The starting design is a nanobody (VHH) of 117 residues, set against an acylphosphatase from the Patescibacteria group. Every structure and outcome here is a model's prediction, and none is an experimental result.

Starting design: EVQLVESGGGLVQPGGSLTLSCAASGFSVSNAFTAWYRQAPGKKRELVAYIDASGVIGYMKSVKGRFTISRDNAKNSVYLQMNSLRAEDTAVYYCAAQRLGKTEMYWGQGTLVTVSS

Target: MYQLNLTIHGRVQGVGFRWSVMKKAKSLGLVGYVKNLVNGIVEVLVEGDKEDLKKLLEYCKIGPLLAHVEIVGEKWESLDILHFKIFEIRF

Predicted structure:
């Protein structure tokens, strides 16, 4: 299993990004969180199967209709255990 | 006091390589968002690459696969390795940093990169 840490830059806050990521992550059976950071960045910390994580990553490069994603930063780590039970929006 | 000092800029031919360095003081690069921005004449400043405190790395689309950002915590420095350089990469490159938990962005003075035949 893997952990994927994403930082999403662009016009990505106030456009429904966090809700769309949560829906996609839950549909893929992934766990973790999505959060707005200062300076307009969206953070996603997500864990699960590598192929499902890749699907979420590709979704995050596009985002919902009103979003304009410019950069998606990523960091991958292998995991022995999951650190989360659900996927949630954090504030 | 926070300071960022860039170096390594210069004149290179298309297809060439350069390494930019950013020496930081007044904070630890391991506890910061650090980034390279660039500004070409008559254009707005744009984010090129970054590495954050957690080690997340991002690149703008036109440089991904050609540029590599890295940091050296022992030297408290951030680097930008630029390969396969193109004329459109000509710009003043700026090192920038935002300390963890803070909103202020600090900027270096810039280093000029010129890609020309």
């Amino acid at each position: 299993m893997y952990q994927l840490n994403l930082t999403i830059h662009g016009r990505v806050q106030g456009v429904g990004f966090r809700w769309s990521v949560m829906k996609k992550a839950k549909s893929l059976g992934l766990v973790g969180y999505v959060k707005n950071l200062v300076n307009g960045i969206v953070e996603v910390l997500v864990e699960g199967d590598k192929e499902d994580l890749k699907k979420l990553l590709e979704y995050c490069k596009i985002g919902p209709l009103l979003a304009h994603v410019e950069i998606v930063g990523e960091k991958w780590e292998s995991l022995d255990i999951l650190h989360f039970k659900i996927f949630e929006i954090r504030f | 006091e926070v300071q960022l000092v860039e170096s390594g800029g210069g004149l290179v031919q298309p297809g060439g390589s350069l390494t930019l360095s950013c020496a930081a003081s007044g904070f630890s690069v391991s506890n910061a968002f650090t980034a390279w921005y660039r500004q070409a004449p008559g254009k707005k400043r744009e984010l090129v690459a970054y590495i954050d405190a957690s080690g997340v790395i991002g690149y703008m689309k036109s440089v991904k696969g050609r540029f590599t950002i890295s940091r050296d915590n022992a030297k408290n420095s951030v680097y930008l390795q630029m390969n396969s350089l193109r004329a459109e990469d000509t710009a003043v490159y700026y090192c920038a940093a935002q300390r963890l938990g803070k909103t202020e962005m600090y900027w270096g003075q810039g280093t000029l990169v010129t890609v020309s035949s």

Numbering is sequential along each chain and follows no antibody scheme. The binder's CDR2 lies along the target's strands, with Ile57 hydrogen bonded backbone to backbone with target Glu74. Binder Val56 rests on target Asn5, Thr7, Gly73 and Glu74, and the backbone of binder Ser54 bonds to target Lys75. Binder Tyr50 covers target Thr7 and His9, hydrogen bonding to both and to the backbone of target Thr7 and Gly73.

Outside CDR2, binder Phe33 meets target His9, binder Leu47 meets target Ile71, and binder Gln98 hydrogen bonds to target Asn39. Binder Lys64 sits near a like charge, target Lys61. All edits are to the binder, each variant being made from the best design so far, the parent sequence.

The variant with phenylalanine 33 to asparagine, glycine 55 to glutamate and isoleucine 57 to histidine behaves in the model as a severely compromised binder. It has no reliable placement on the target. The aromatic ring against target His9 is gone, a flexible glycine near target Lys75 gains a side chain, and the residue paired with target Glu74 changes. Any of these could be responsible.

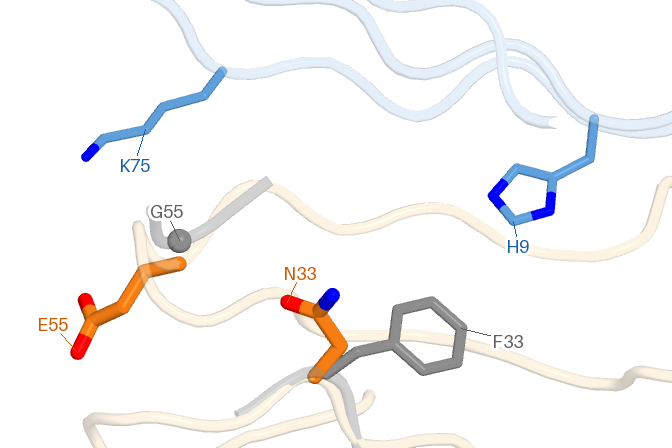
Phenylalanine 33 to asparagine and glycine 55 to glutamate on the parent's pose, with old side chains gray, new ones orange, and target His9 and Lys75 blue. Throughout, dashed lines are the polar contacts of just the one model drawn; the discussion ignores those that don't recur across predictions.

Following tyrosine 50 to threonine, leucine 100 to arginine and threonine 103 to proline, the target is predicted to be bound better than by the parent sequence. Thr50 gives up the tyrosine's hydrogen bonds but stays against target His9. New packing appears between binder Phe33 and target Ile41, binder Met60 and target Ile71, and binder Gln98 and target Asn39. Positions 100 and 103 make no lasting contact before or after. The smaller residue 50 may let the surrounding surface settle closer, though a CDR3 effect is also possible. All three edits carry forward.

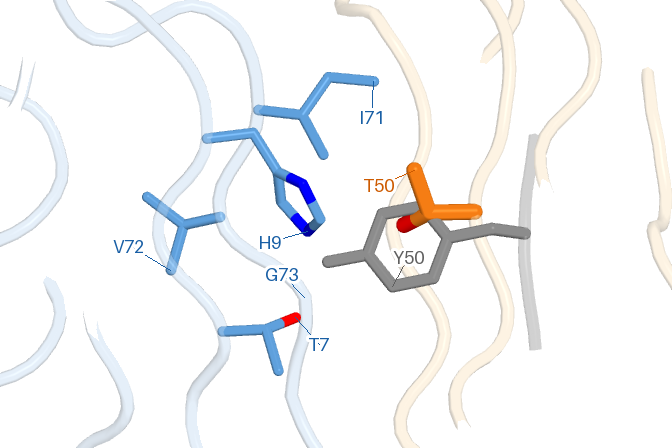
Tyrosine 50 to threonine, with target Thr7, His9, Ile71 and Gly73.

What isoleucine 57 to valine with tyrosine 59 to asparagine does to predicted binding is reduce it sharply. In the parent sequence, Ile57 bonds to target Glu74 through its backbone and Tyr59 only grazes target Ile71. These contacts do not explain why the variant finds no dependable pose.

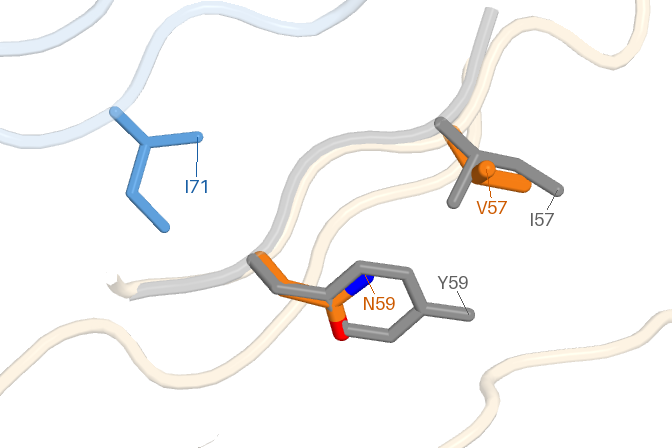
Isoleucine 57 to valine and tyrosine 59 to asparagine on the parent's pose, near target Ile71.

The variant with phenylalanine 33 to tyrosine and valine 56 to tyrosine is modelled as a much poorer binder. Its position on the target is uncertain. Val56 fits against the target strands bearing Asn5 and Glu74, where a large ring may lack room. The added hydroxyl at 33, near target His9 and Ile41, could also interfere.

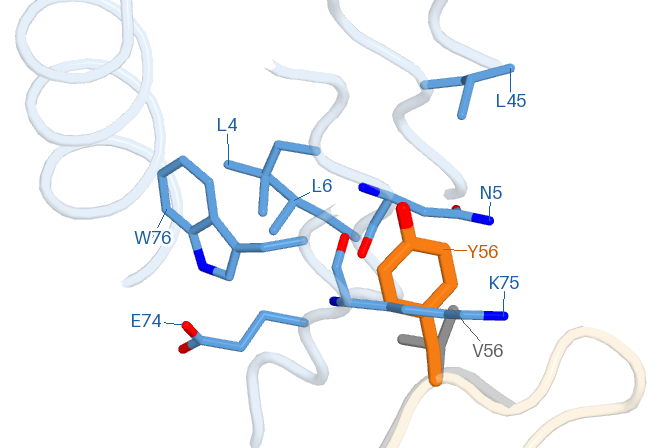
Valine 56 to tyrosine on the parent's pose, among target Asn5, Leu6, Glu74, Lys75 and Trp76.

After serine 54 to asparagine and glutamine 98 to histidine, the target is expected to be bound better than by the parent sequence. Asn54 keeps the backbone hydrogen bond to target Lys75, and His98 both bonds to and leans on target Asn39, as glutamine does. The contacts thus leave the gain unexplained, although the less flexible histidine might suit this target loop. Both edits join the parent sequence.

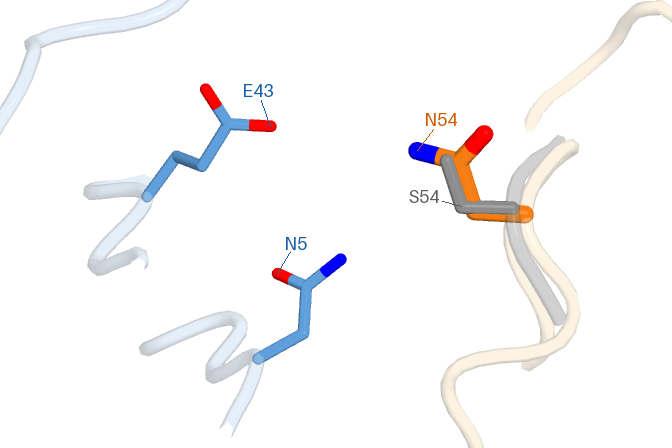
Serine 54 to asparagine, with target Asn5 and Glu43.

The computed effect of threonine 50 to aspartate, glycine 101 to threonine and proline 103 to valine is to weaken binding greatly. No convincing complex forms. Aspartate brings a charge to where Thr50 meets target His9, which may be costly if it is shielded from water. The other edits replace residues that skim target Val38 and could reshape CDR3.

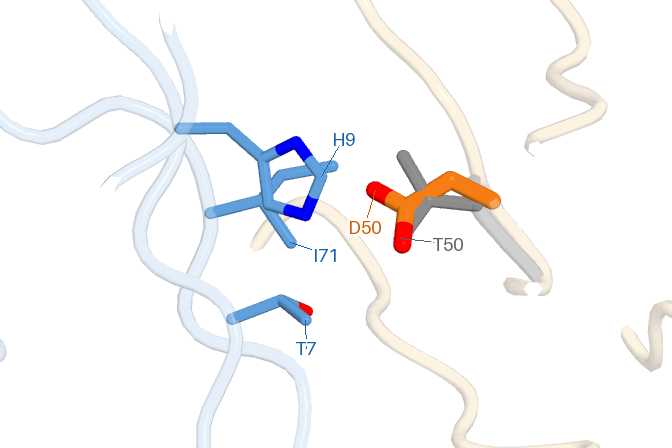
Threonine 50 to aspartate on the parent's pose, with target Thr7, His9 and Ile71.

With phenylalanine 33 to serine, threonine 50 to lysine and valine 56 to glutamate, the variant behaves as a far weaker binder in the prediction. It cannot be placed with confidence. The ring on target His9 and Ile41 disappears, and two compact, neutral residues facing the target strands become long and charged, probably spoiling the close fit.

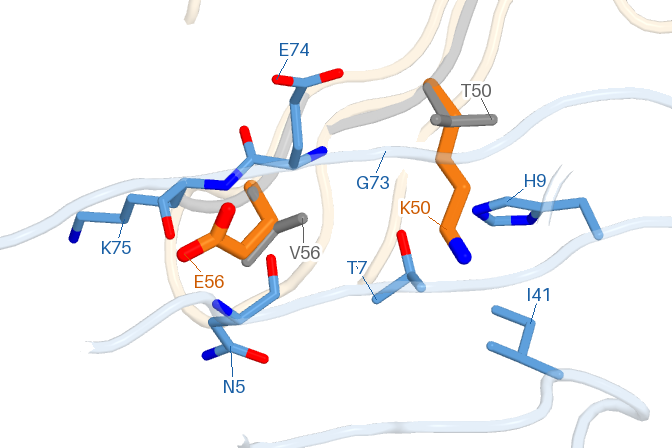
Valine 56 to glutamate and threonine 50 to lysine on the parent's pose, with target Asn5, Thr7, His9 and Glu74.

Following phenylalanine 33 to serine and aspartate 52 to isoleucine, the target is predicted to be bound far worse. Ser33 loses target His9 and Ile41 and only brushes target Asn39. Ile52 lies against target Thr7, which aspartate hardly reaches. The new packing apparently cannot make up for the missing ring, though Ile52 may carry its own cost.

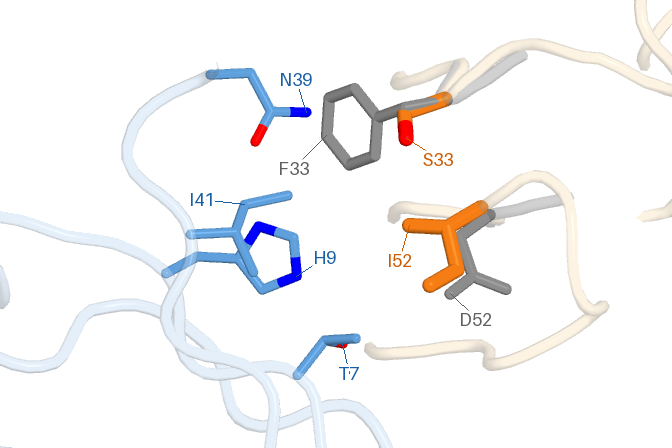
Phenylalanine 33 to serine and aspartate 52 to isoleucine, with target Thr7, His9, Asn39 and Ile41.

What threonine 50 to tyrosine with alanine 53 to tyrosine does to modelled binding is cut it severely. Tyr50 recovers hydrogen bonds to target Thr7 and Gly73, and rests on target Thr7 and Ile71 instead of His9. Tyr53 just reaches target Leu37, whereas alanine has no stable contact. Added bulk seems to outweigh the added bonds.

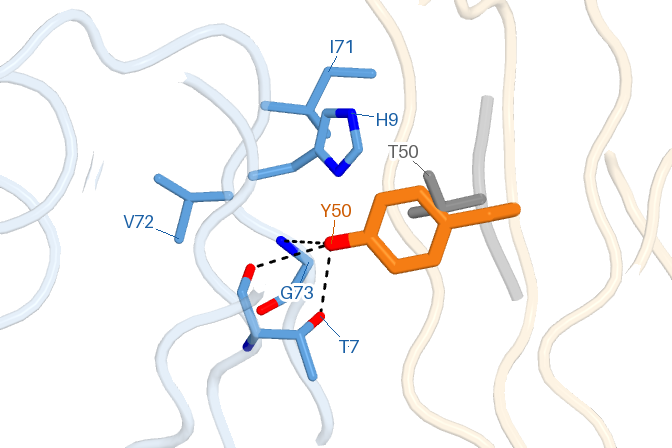
Threonine 50 to tyrosine, with target Thr7, His9, Ile71 and Gly73.

The variant with asparagine 54 to proline, glycine 58 to aspartate and glycine 101 to leucine is predicted to be a heavily compromised binder. Its pose is unresolved. Proline constrains a backbone that bonds to target Lys75, while aspartate adds bulk and charge where Gly58 skims target Ile71 to Gly73. Either could disturb the strand pairing, and leucine near target Val38 may contribute.

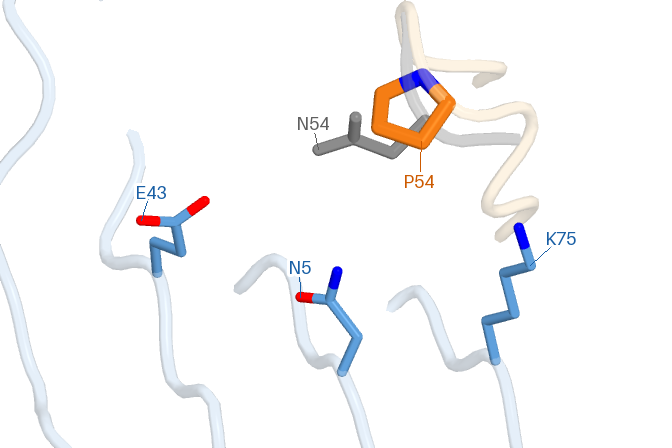
Asparagine 54 to proline on the parent's pose, with target Asn5, Glu43 and Lys75.

After phenylalanine 33 to histidine, threonine 50 to glutamine and lysine 102 to leucine, the target is expected to be bound much less well. No trustworthy arrangement emerges. Phe33 and Thr50 both lie on target His9, and a more polar ring beside a longer polar side chain may fit that patch poorly. Lys102 has only a glancing contact with target Val38 to lose.

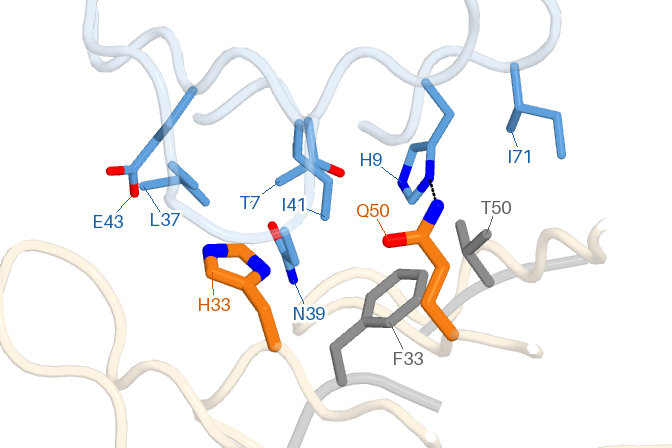
Phenylalanine 33 to histidine and threonine 50 to glutamine, with target Thr7, His9, Ile41 and Ile71.

The effect of asparagine 54 to glutamate, lysine 102 to leucine and proline 103 to valine is a large drop in predicted binding. The model cannot settle on a pose. The old contacts, a backbone bond to target Lys75 and light touches on target Val38, explain little. Repulsion between binder Glu54 and nearby target Glu43 is one possibility, and an altered CDR3 shape is another.

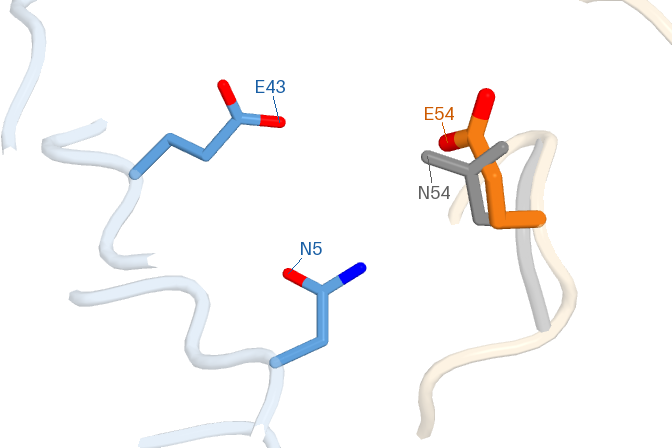
Asparagine 54 to glutamate on the parent's pose, with target Asn5 and Glu43.

The variant with phenylalanine 33 to threonine and glycine 58 to arginine behaves in the model as a much weaker binder. It lacks a credible placement. Threonine is probably too short to span target His9 and Ile41, and arginine may crowd the target strand around Val72.

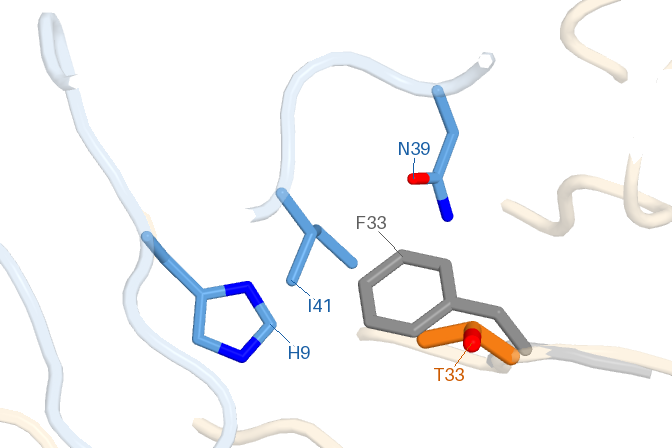
Phenylalanine 33 to threonine on the parent's pose, with target His9, Asn39 and Ile41.

Following histidine 98 to glutamine and lysine 102 to aspartate, the target is predicted to be bound worse than by the parent sequence. Gln98 retains the hydrogen bond and packing with target Asn39, while Asp102 loses the lysine's faint touch on target Val38. This fits a preference for histidine over glutamine at 98, but the charge reversal at 102 could equally account for it.

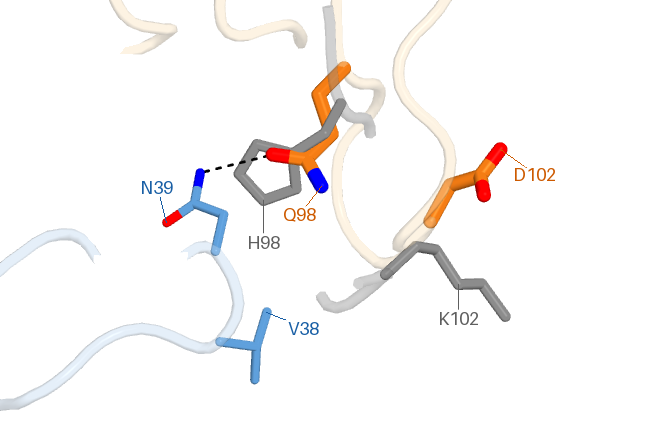
Histidine 98 to glutamine and lysine 102 to aspartate, with target Val38 and Asn39.

What threonine 50 to valine, valine 56 to glutamine and isoleucine 57 to glutamate do to computed binding is lower it steeply. The complex is poorly defined. Valine roughly preserves the shape facing target His9, but the other edits remove branched, strand-favoring residues from the segment paired with target Glu74. That seems the likelier cause.

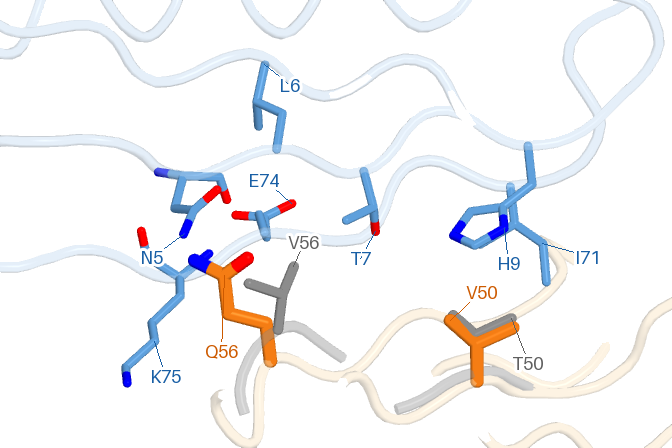
Valine 56 to glutamine and threonine 50 to valine on the parent's pose, with target Asn5, Thr7, His9 and Glu74.

With threonine 50 to tyrosine and lysine 102 to serine, the variant is modelled as a greatly compromised binder. Tyr50 hydrogen bonds to target Thr7, His9 and Gly73, yet binder Phe33 leaves target Ile41 and binder His98 loses its packing against target Asn39. Ser102 no longer brushes target Val38. The lost packing mirrors the gains seen with threonine, suggesting that tyrosine props the interface apart.

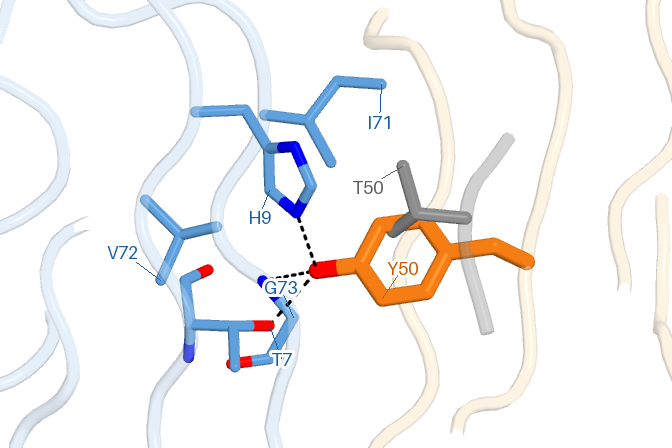
Threonine 50 to tyrosine, beside target Thr7, His9 and Ile71 to Gly73.

After tyrosine 59 to phenylalanine and histidine 98 to tyrosine, the target is expected to be bound about as well as by the parent sequence. Phe59 still grazes target Ile71, and Tyr98 lies against target Asn39 without the hydrogen bond. Neither that bond nor the hydroxyl at 59 appears essential, unless the edits offset each other. The parent sequence is kept.

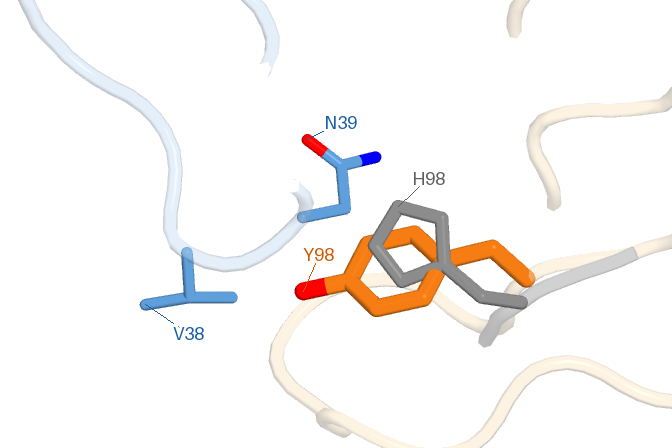
Histidine 98 to tyrosine, with target Val38 and Asn39.

What tyrosine 59 to asparagine with glycine 101 to leucine does to predicted binding is reduce it drastically. No reliable pose remains, which the slight old contacts with target Ile71 and Val38 do not explain. Both variants containing Asn59 fare badly while the one with Phe59 holds level, so a ring here may support the binder's own structure. Losing the flexibility of Gly101 could matter too.

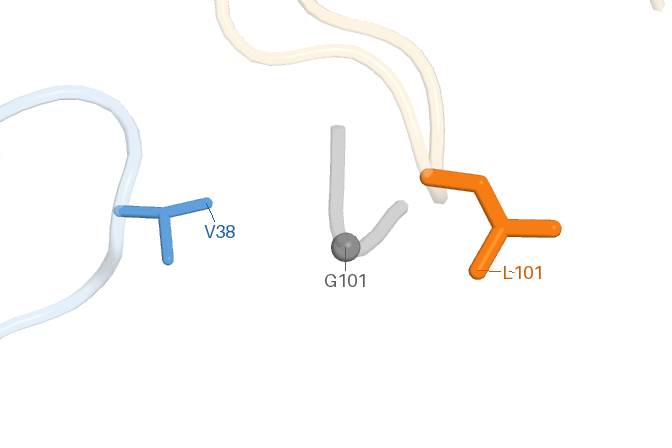
Glycine 101 to leucine on the parent's pose, near target Val38.

The best design overall carries tyrosine 50 to threonine, serine 54 to asparagine, glutamine 98 to histidine, leucine 100 to arginine and threonine 103 to proline. It is predicted to bind far better than the starting design, with moderate confidence in the modelled interface.

Final design: EVQLVESGGGLVQPGGSLTLSCAASGFSVSNAFTAWYRQAPGKKRELVATIDANGVIGYMKSVKGRFTISRDNAKNSVYLQMNSLRAEDTAVYYCAAHRRGKPEMYWGQGTLVTVSS

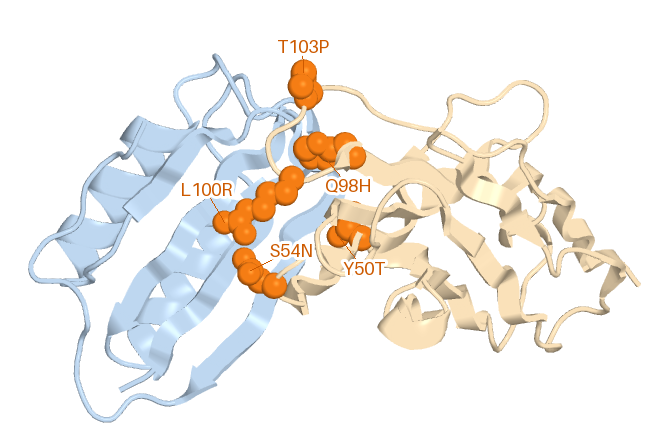
The whole final complex, with the target pale blue, the binder pale orange and the side chains that differ from the start as orange spheres.

The predictions favor a binder that lies close along this target's strands, although every variant combines edits and so each positional preference is an inference. In CDR2 they favor branched hydrophobic residues: Val56 against target Asn5, Leu6, Thr7, Gly73 and Glu74, and Ile57 pairing its backbone with target Glu74. Next to these, neutral Asn54 holds a backbone bond to target Lys75. They also favor a small, neutral threonine at 50 on target His9 and a phenylalanine at 33 spanning target His9 and Ile41. The binder's hydrophobic Leu47 and Met60 cover target Ile71, though neither is varied here. At binder position 98, a histidine or tyrosine ring suits target Asn39.

The predictions disfavor tyrosine at binder position 50 despite its hydrogen bonds, bulk or charge at 50, 56 and 58, and smaller or more polar residues at 33. Variants that lose the ring at 59, or replace Ile57, Gly101 or Lys102, also fare worse. Across the series, close packing over the whole site appears to count for more than extra side-chain hydrogen bonds.